Student: The target is a bacterial DUF1488 domain-containing protein: MTTRGFHRTLRGYHDGYRFVLTITSSDHDVFSYTAAVDGTEVELRPEGLIRSKSDAMQLGMAAVERHVAGLASRR

The starting nanobody, numbered sequentially along its chain, is: EVQLVESGGGLVQAGESLRLSCAASGSISSFSYVGWYRQPPGKQREGVAAIFANIYFDYAESVKGRFAISKANAKNTVYLQMNSLRPEDTAVYYCKVIRRGVAYWGQGTQVTVSS

Predicted complex (target, then binder):
């Protein structure tokens, strides 16, 4: 799908933590994502251009998983 | 660390089916992403099918209705069922997973579809 003004929100659980992942795109097939875990915005790592929906979703879920892993290792 | 081993590739005729398997060394129920990519001869690697967070399934437009991704958590295995194969599906197929924010790739299995 060529995405113009694409917007999708995924909601679910990972290791018992609730996440919300939002994927957006402009007319140039450049994708962005944001994520939150239990209402806390997840830190995004700077990456190059994201050229597909799948890549944005993968990066977003990776960010969620890293964030959750940090919570699970809490003392 | 996750190790992935693909199997099930081979030479088939157009219209036939194959099922690829990807055995993982870790529990696949905890992976945020499991999926399949392919690299056709002389082309860039492209996404084929994926499961995100155990709830969202995504497919390349060229394979919708013909390919199905699935997983068996008890066997730590991801599958790609490929039906109605076409010569343009010829490629090395790679399994990919993401665990704890890190991507892991298999070494690939060759699928060749003759006309």
């Amino acid at each position: 799908m060529t995405t113009r003004g694409f917007h999708r929100t995924l909601r679910g659980y990972h290791d018992g933590y609730r996440f919300v992942l939002t994927i957006t795109s402009s007319d140039h097939d450049v994708f962005s994502y944001t994520a939150a875990v239990d209402g806390t915005e997840v830190e995004l790592r700077p990456e190059g251009l994201i050229r597909s929906k799948s890549d944005a979703m993968q990066l977003g879920m990776a960010a969620v998983e890293r964030h959750v892993a940090g919570l699970a290792s809490r003392r | 660390e996750v190790q992935l081993v693909e199997s099930g590739g081979g030479l088939v005729q157009a219209g036939e089916s194959l099922r690829l398997s990807c055995a993982a060394s870790g529990s696949i129920s905890s992976f945020s992403y499991v999926g399949w990519y392919r690299q056709p001869p002389g082309k860039q690697r492209e996404g084929v099918a994926a499961i995100f967070a155990n709830i969202y399934f995504d497919y390349a437009e060229s394979v919708k209705g013909r390919f199905a991704i699935s997983k068996a958590n008890a066997k730590n295995t991801v599958y790609l069922q490929m039906n109605s194969l076409r010569p343009e599906d010829t490629a090395v197929y790679y399994c990919k997973v993401i665990r704890r924010g890190v991507a892991y790739w298999g070494q690939g299995t060759q699928v060749t579809v003759s006309s």

Tutor: All structures and outcomes here are a model's predictions, plausible but unverified by measurement.

Student: The first round changes the binder's CDR3, with no reliable starting pose to show what R100 and G101 touch. Might R100Y/G101V be expected to bind more poorly?

Tutor: Yes, poorer binding is expected. The variant also lacks a dependable pose, so contacts cannot explain it. The start remains the running best.

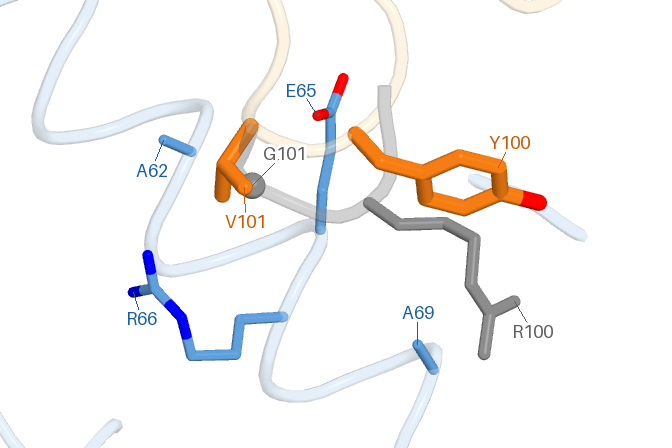
R100Y/G101V is shown with old side chains in gray, new ones in orange, and target A62, E65, R66 and A69 in blue. In every panel, a dashed line is a polar contact in that particular model; the text counts only contacts that most of the models share.

Student: In CDR2, where contacts are equally unknown, does I55V/Y56K tighten or loosen the modelled complex?

Tutor: It loosens the modelled complex, again with no trustworthy pose to interpret. Both swaps are dropped.

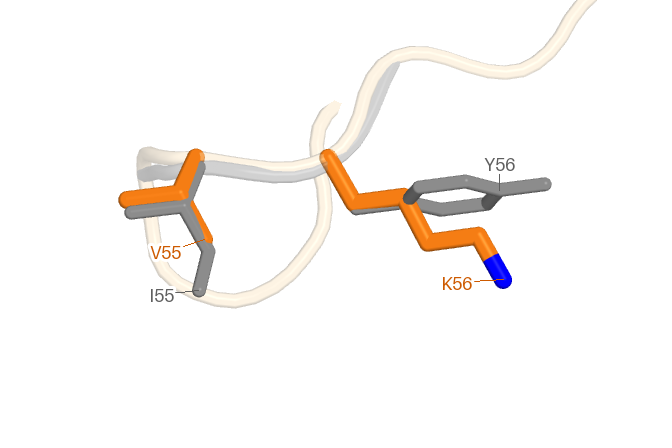
I55V/Y56K is shown with the old binder laid onto the new pose.

Student: How would D58E/I98L, at unplaced residues in CDR2 and CDR3, change engagement?

Tutor: It strengthens predicted engagement and becomes the running best. A pose emerges: binder E58 forms salt bridges with target R8 and K53 and rests against M57, while binder L98 meets target Q58 and A62. Charge pairing and a better fit against the helix may both help.

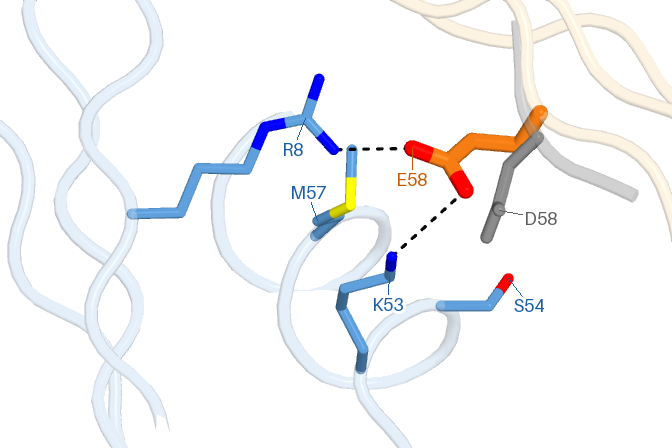
D58E is shown with target R8, K53, S54 and M57.

Student: Binder Y56 touches target L10 and hydrogen-bonds to R11's backbone, while binder G101's backbone bonds to target E65. Could you help me understand how Y56R/G101Y affects recognition?

Tutor: Predicted recognition suffers greatly, and the pose becomes uncertain. Arginine may be repelled by the target's arginines, or tyrosine may distort the glycine's turn.

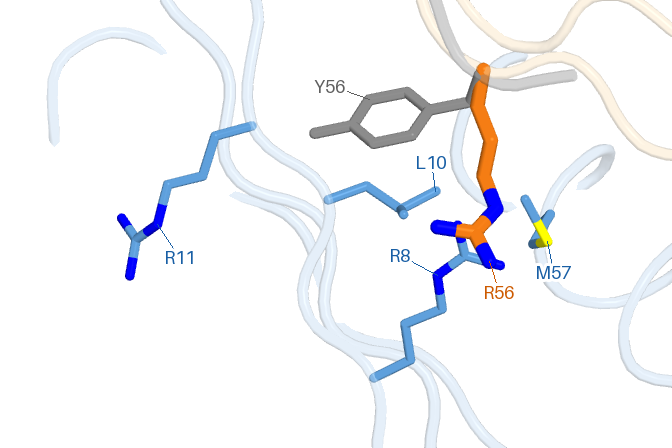
Y56R is laid onto the earlier pose, with target R8, L10, R11 and M57.

Student: Binder L98 rests on target Q58 and A62. Tighter or looser after L98G?

Tutor: Much looser in the model, with no settled pose. Glycine has no side chain, so it probably leaves a gap against the helix and makes the loop floppier.

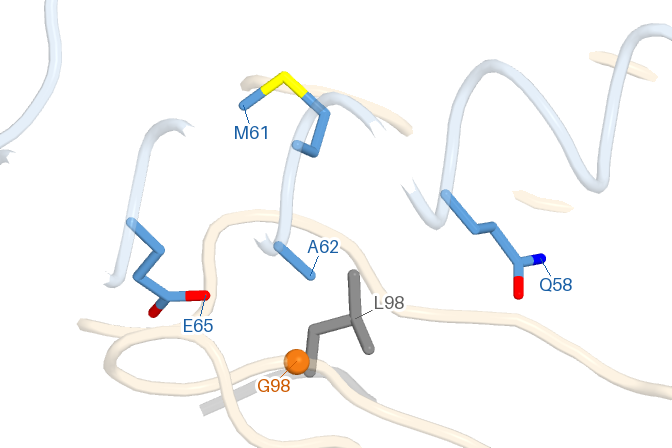
L98G is shown with target Q58, M61, A62 and E65.

Student: CDR2's F52 lies against target M57 and Q58, and binder R100's backbone bonds to target E65. Might F52Y/R100G bind more poorly?

Tutor: No, predicted binding is similar, and the running best stands. Y52 keeps that packing and adds a hydrogen bond to target S54. G100 retains the backbone bond, which needs no side chain.

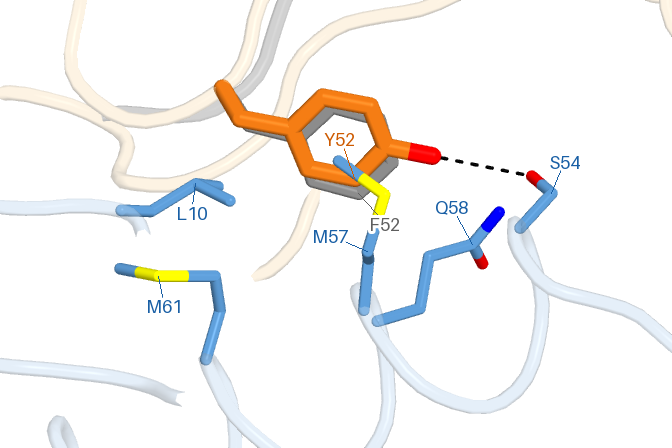
F52Y is shown with target L10, S54, M57, Q58 and M61.

Student: Does Y56L, replacing the tyrosine on target L10 and R11, tighten or loosen the complex?

Tutor: It loosens the modelled complex. L56 touches target L10 and M57, and neighbouring binder residues gain packing, but the bond to target R11 disappears, as does binder S32's backbone bond to target E65. The added greasy contact apparently cannot compensate for the lost ring and bonds.

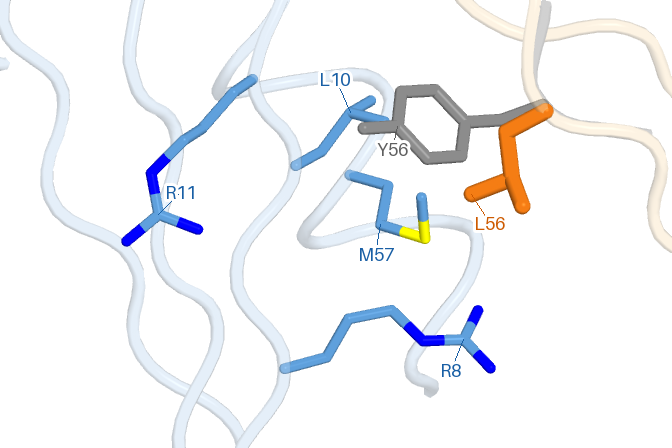
Y56L is shown with target R8, L10, R11 and M57.

Student: CDR1's Y33 touches target Q58, and binder E58 pairs with target R8 and K53. How would Y33M/E58Y change engagement?

Tutor: It sharply weakens predicted engagement, leaving no reliable pose. Losing the negative charge is a plausible cause, though Y33M may contribute.

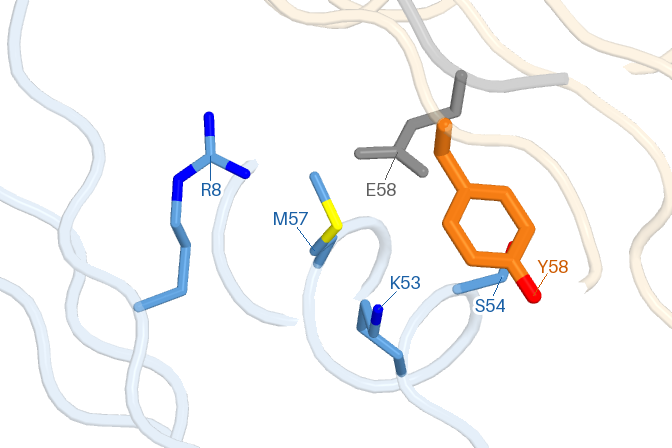
E58Y is shown with target R8, K53, S54 and M57.

Student: I wonder how E58H alone, replacing that same salt-bridging glutamate, affects recognition.

Tutor: Recognition is predicted to suffer, and the pose is again uncertain. Histidine is mostly neutral, so this suggests that the target's basic patch prefers an acid.

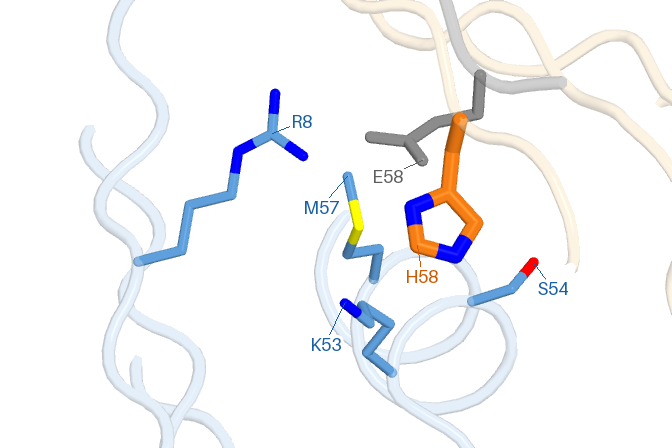
E58H is shown with target R8, K53, S54 and M57.

Student: Binder F52 sits on target M57 and Q58, while CDR3's V102 has no consistent partner. Tighter or looser after F52Y/V102E?

Tutor: Tighter by prediction, making this the running best. Y52 keeps the packing, and E102 forms a salt bridge with target R45. Binder E58 trades its bridge to target R8 for a hydrogen bond to S54. The new charge pair may help, but V102E is not tested alone.

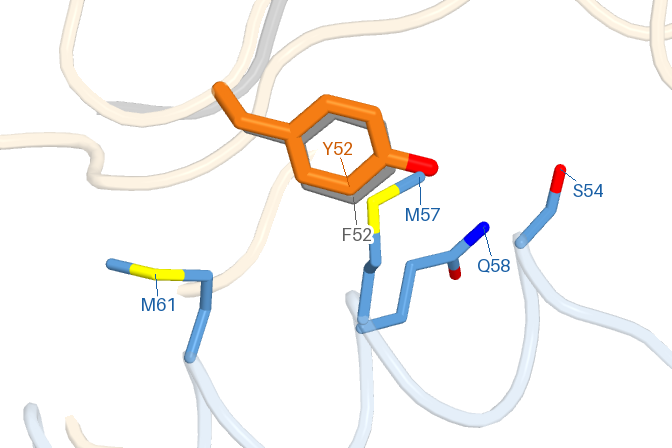
F52Y is shown with target S54, M57, Q58 and M61.

Student: With binder Y52 on target M57 and Q58, and binder G101 bonded to target E65, might Y52W/G101A bind more poorly?

Tutor: Yes, far poorer binding is expected, with no dependable placement. Tryptophan may be too bulky, or alanine may resist a backbone shape that glycine allows.

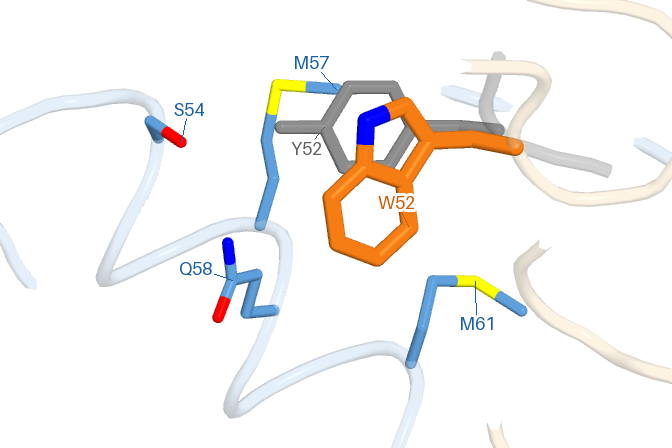
Y52W is shown with target S54, M57, Q58 and M61.

Student: Does Y52I, taking that ring off target M57 and Q58, tighten or loosen the complex?

Tutor: It tightens the modelled complex and joins the running best. I52 nestles against target L10, M57 and M61, a hydrophobic patch that probably suits a compact, branched side chain. Binder S32 shifts its hydrogen bond from target E65 to H14, framework Y37 bonds to target D55, and binder E58 regains target R8. Binder Y33 loses a hydrogen bond to target Q58.

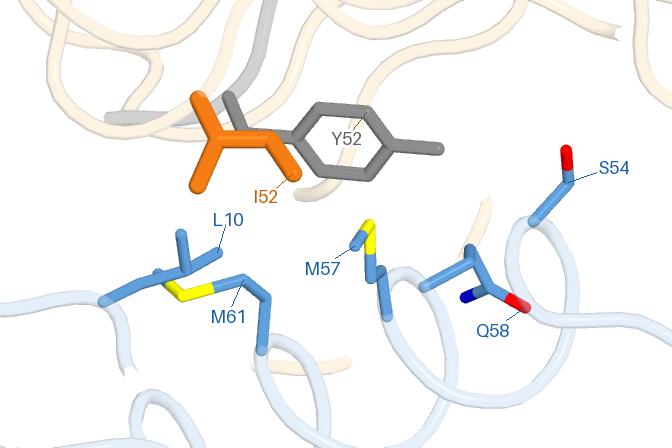
Y52I is shown with target L10, S54, M57, Q58 and M61.

Student: CDR1's S32 bonds to target H14, and CDR2's A53 leans on target F19. How would S32H/A53G change engagement?

Tutor: It greatly weakens modelled engagement. H32 keeps the H14 contacts, but G53 only grazes F19. The missing methyl group could matter, as could histidine's bulk.

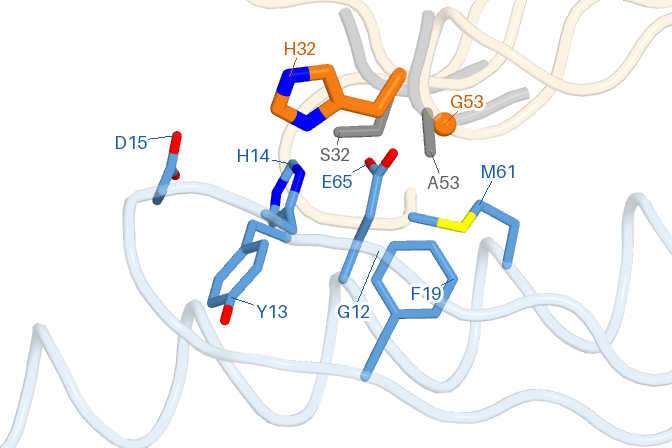
S32H/A53G is shown with target residues including H14, F19, M61 and E65.

Student: Binder E58 bridges target R8 and K53, and binder G101 still bonds to target E65. Can you explain the effect of E58Q/G101M on recognition?

Tutor: Predicted recognition suffers badly, and no clear pose remains. Glutamine has glutamate's shape without its charge, while methionine may strain the loop. Either could be responsible.

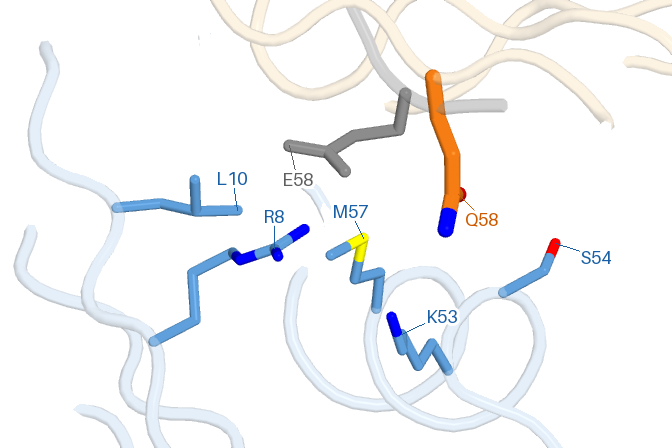
E58Q is shown with target R8, L10, K53, S54 and M57.

Student: CDR1's V34 makes no lasting contact, unlike the salt-bridging E58. Tighter or looser after V34Q/E58D?

Tutor: Neither, really, in the model, so the running best stays. Q34 finds no steady partner, D58 keeps both bridges, and binder F57's backbone gains a bond to target R8. Charge seems more important than length here.

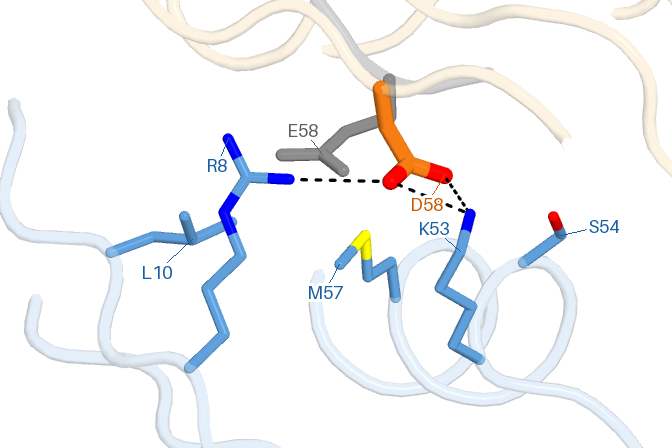
E58D is shown with target R8, L10, K53, S54 and M57.

Student: Binder Y56 lies on target L10 and R11, bonding to the latter's backbone, and CDR3's K96 touches and hydrogen-bonds to target Q58. Might Y56F/K96L bind more poorly?

Tutor: No, similar binding is expected, and neither swap is kept. Both residues retain their packing without the hydrogen bonds. Binder Y33 gains contact with target M61, while binder E58 loses its bridge to target K53. At position 56, the ring may matter more than the hydroxyl.

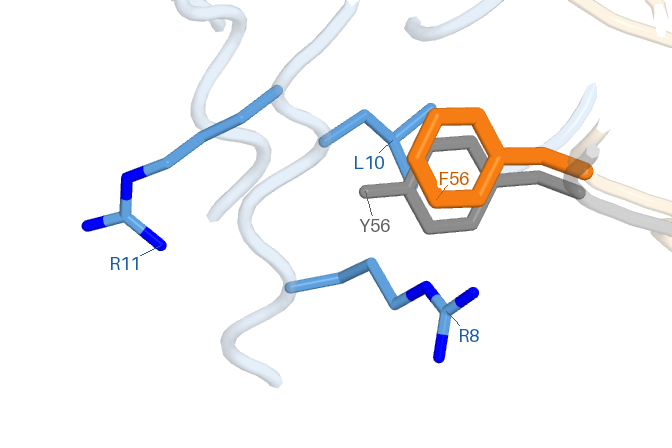
Y56F is shown with target R8, L10 and R11.

Student: Binder L98 now contacts target M61, A62 and E65. Does reverting it with L98I tighten or loosen the complex?

Tutor: It loosens the modelled complex greatly. I98 touches target Q58, A62 and E65 but misses M61, and binder S32's bond moves from target H14 to E65. Branching nearer the backbone probably fits this helix less well.

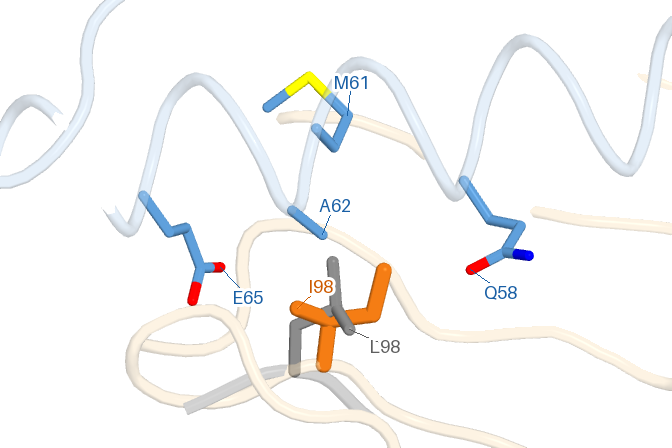
L98I is shown with target Q58, M61, A62 and E65.

Student: Binder Y33 touches target Q58, and binder I52 covers target L10, M57 and M61. How would Y33F/I52Y change engagement?

Tutor: Predicted engagement becomes much weaker. F33 still touches target Q58, but Y52 exchanges L10 and M61 for Q58, and the binder's bonds to target H14 and D55 vanish. This resembles Y52I in reverse, although Y33F may add to the loss.

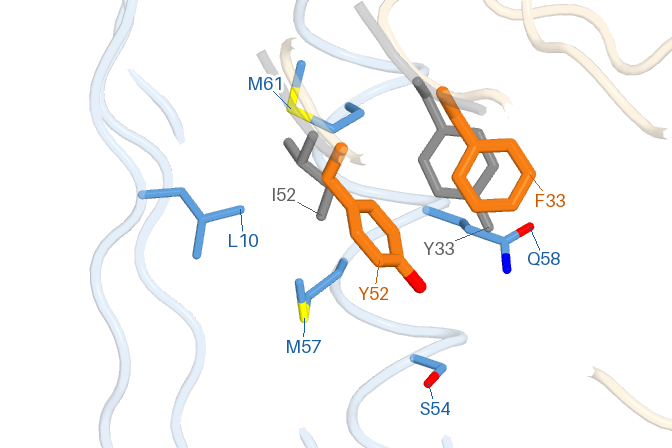
Y33F/I52Y is shown with target L10, S54, M57, Q58 and M61.

Student: Binder R100 lies against target A69 and bonds through its backbone to E65. I wonder what R100Y does to recognition.

Tutor: Recognition suffers greatly in the model. Y100 keeps the backbone bond but loses A69, and binder S32's bond switches from target H14 to E65. Since glycine is tolerated here in an earlier pair, ring bulk seems a likelier cause than lost charge.

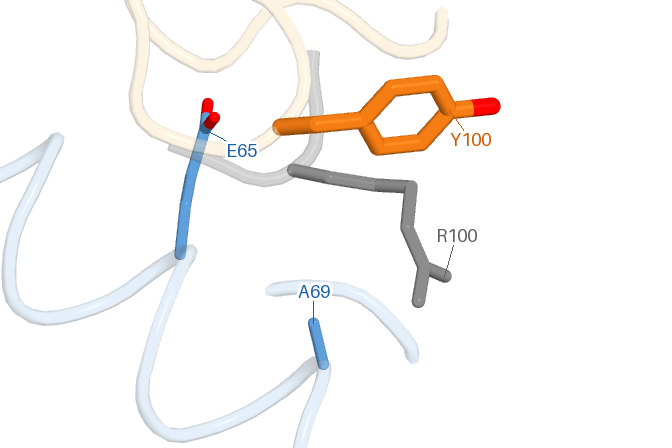
R100Y is shown with target E65 and A69.

Student: Which design is best overall?

Tutor: The one carrying F52I/D58E/I98L/V102E, which has a confidently modelled interface and is predicted to bind far better than the start: EVQLVESGGGLVQAGESLRLSCAASGSISSFSYVGWYRQPPGKQREGVAAIIANIYFEYAESVKGRFAISKANAKNTVYLQMNSLRPEDTAVYYCKVLRRGEAYWGQGTQVTVSS

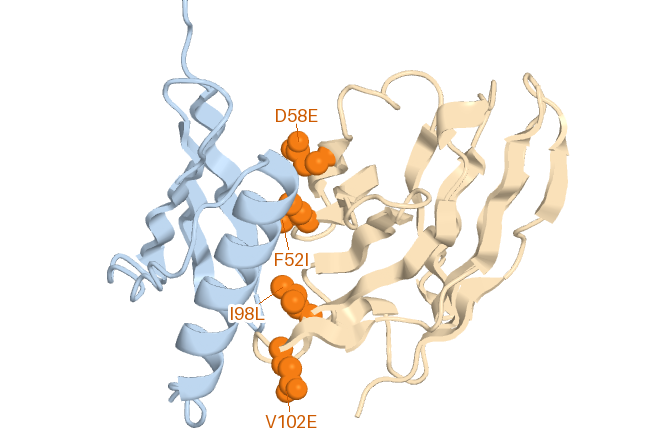
The whole final complex shows the target in pale blue and the binder in pale orange, with side chains changed from the start as orange spheres.

Student: What does this target want from a binder?

Tutor: The predictions favor well-fitted aliphatic side chains: isoleucine at binder position 52 against target L10, M57 and M61, and leucine at 98 against target M61, A62 and E65. They also favor an acid at binder 58, facing target R8 and K53, and an aromatic ring at 56, over target L10 and R11. Glutamate at binder 102 may help, though its bridge to target R45 is not among the final contacts.

They argue against glycine or isoleucine at binder 98, leucine at 56, a neutral residue at 58 and tyrosine at 100. They also lean toward keeping binder S32 and A53 beside target H14 and F19, and binder G101 for its backbone bond to target E65, though that evidence comes only from paired swaps.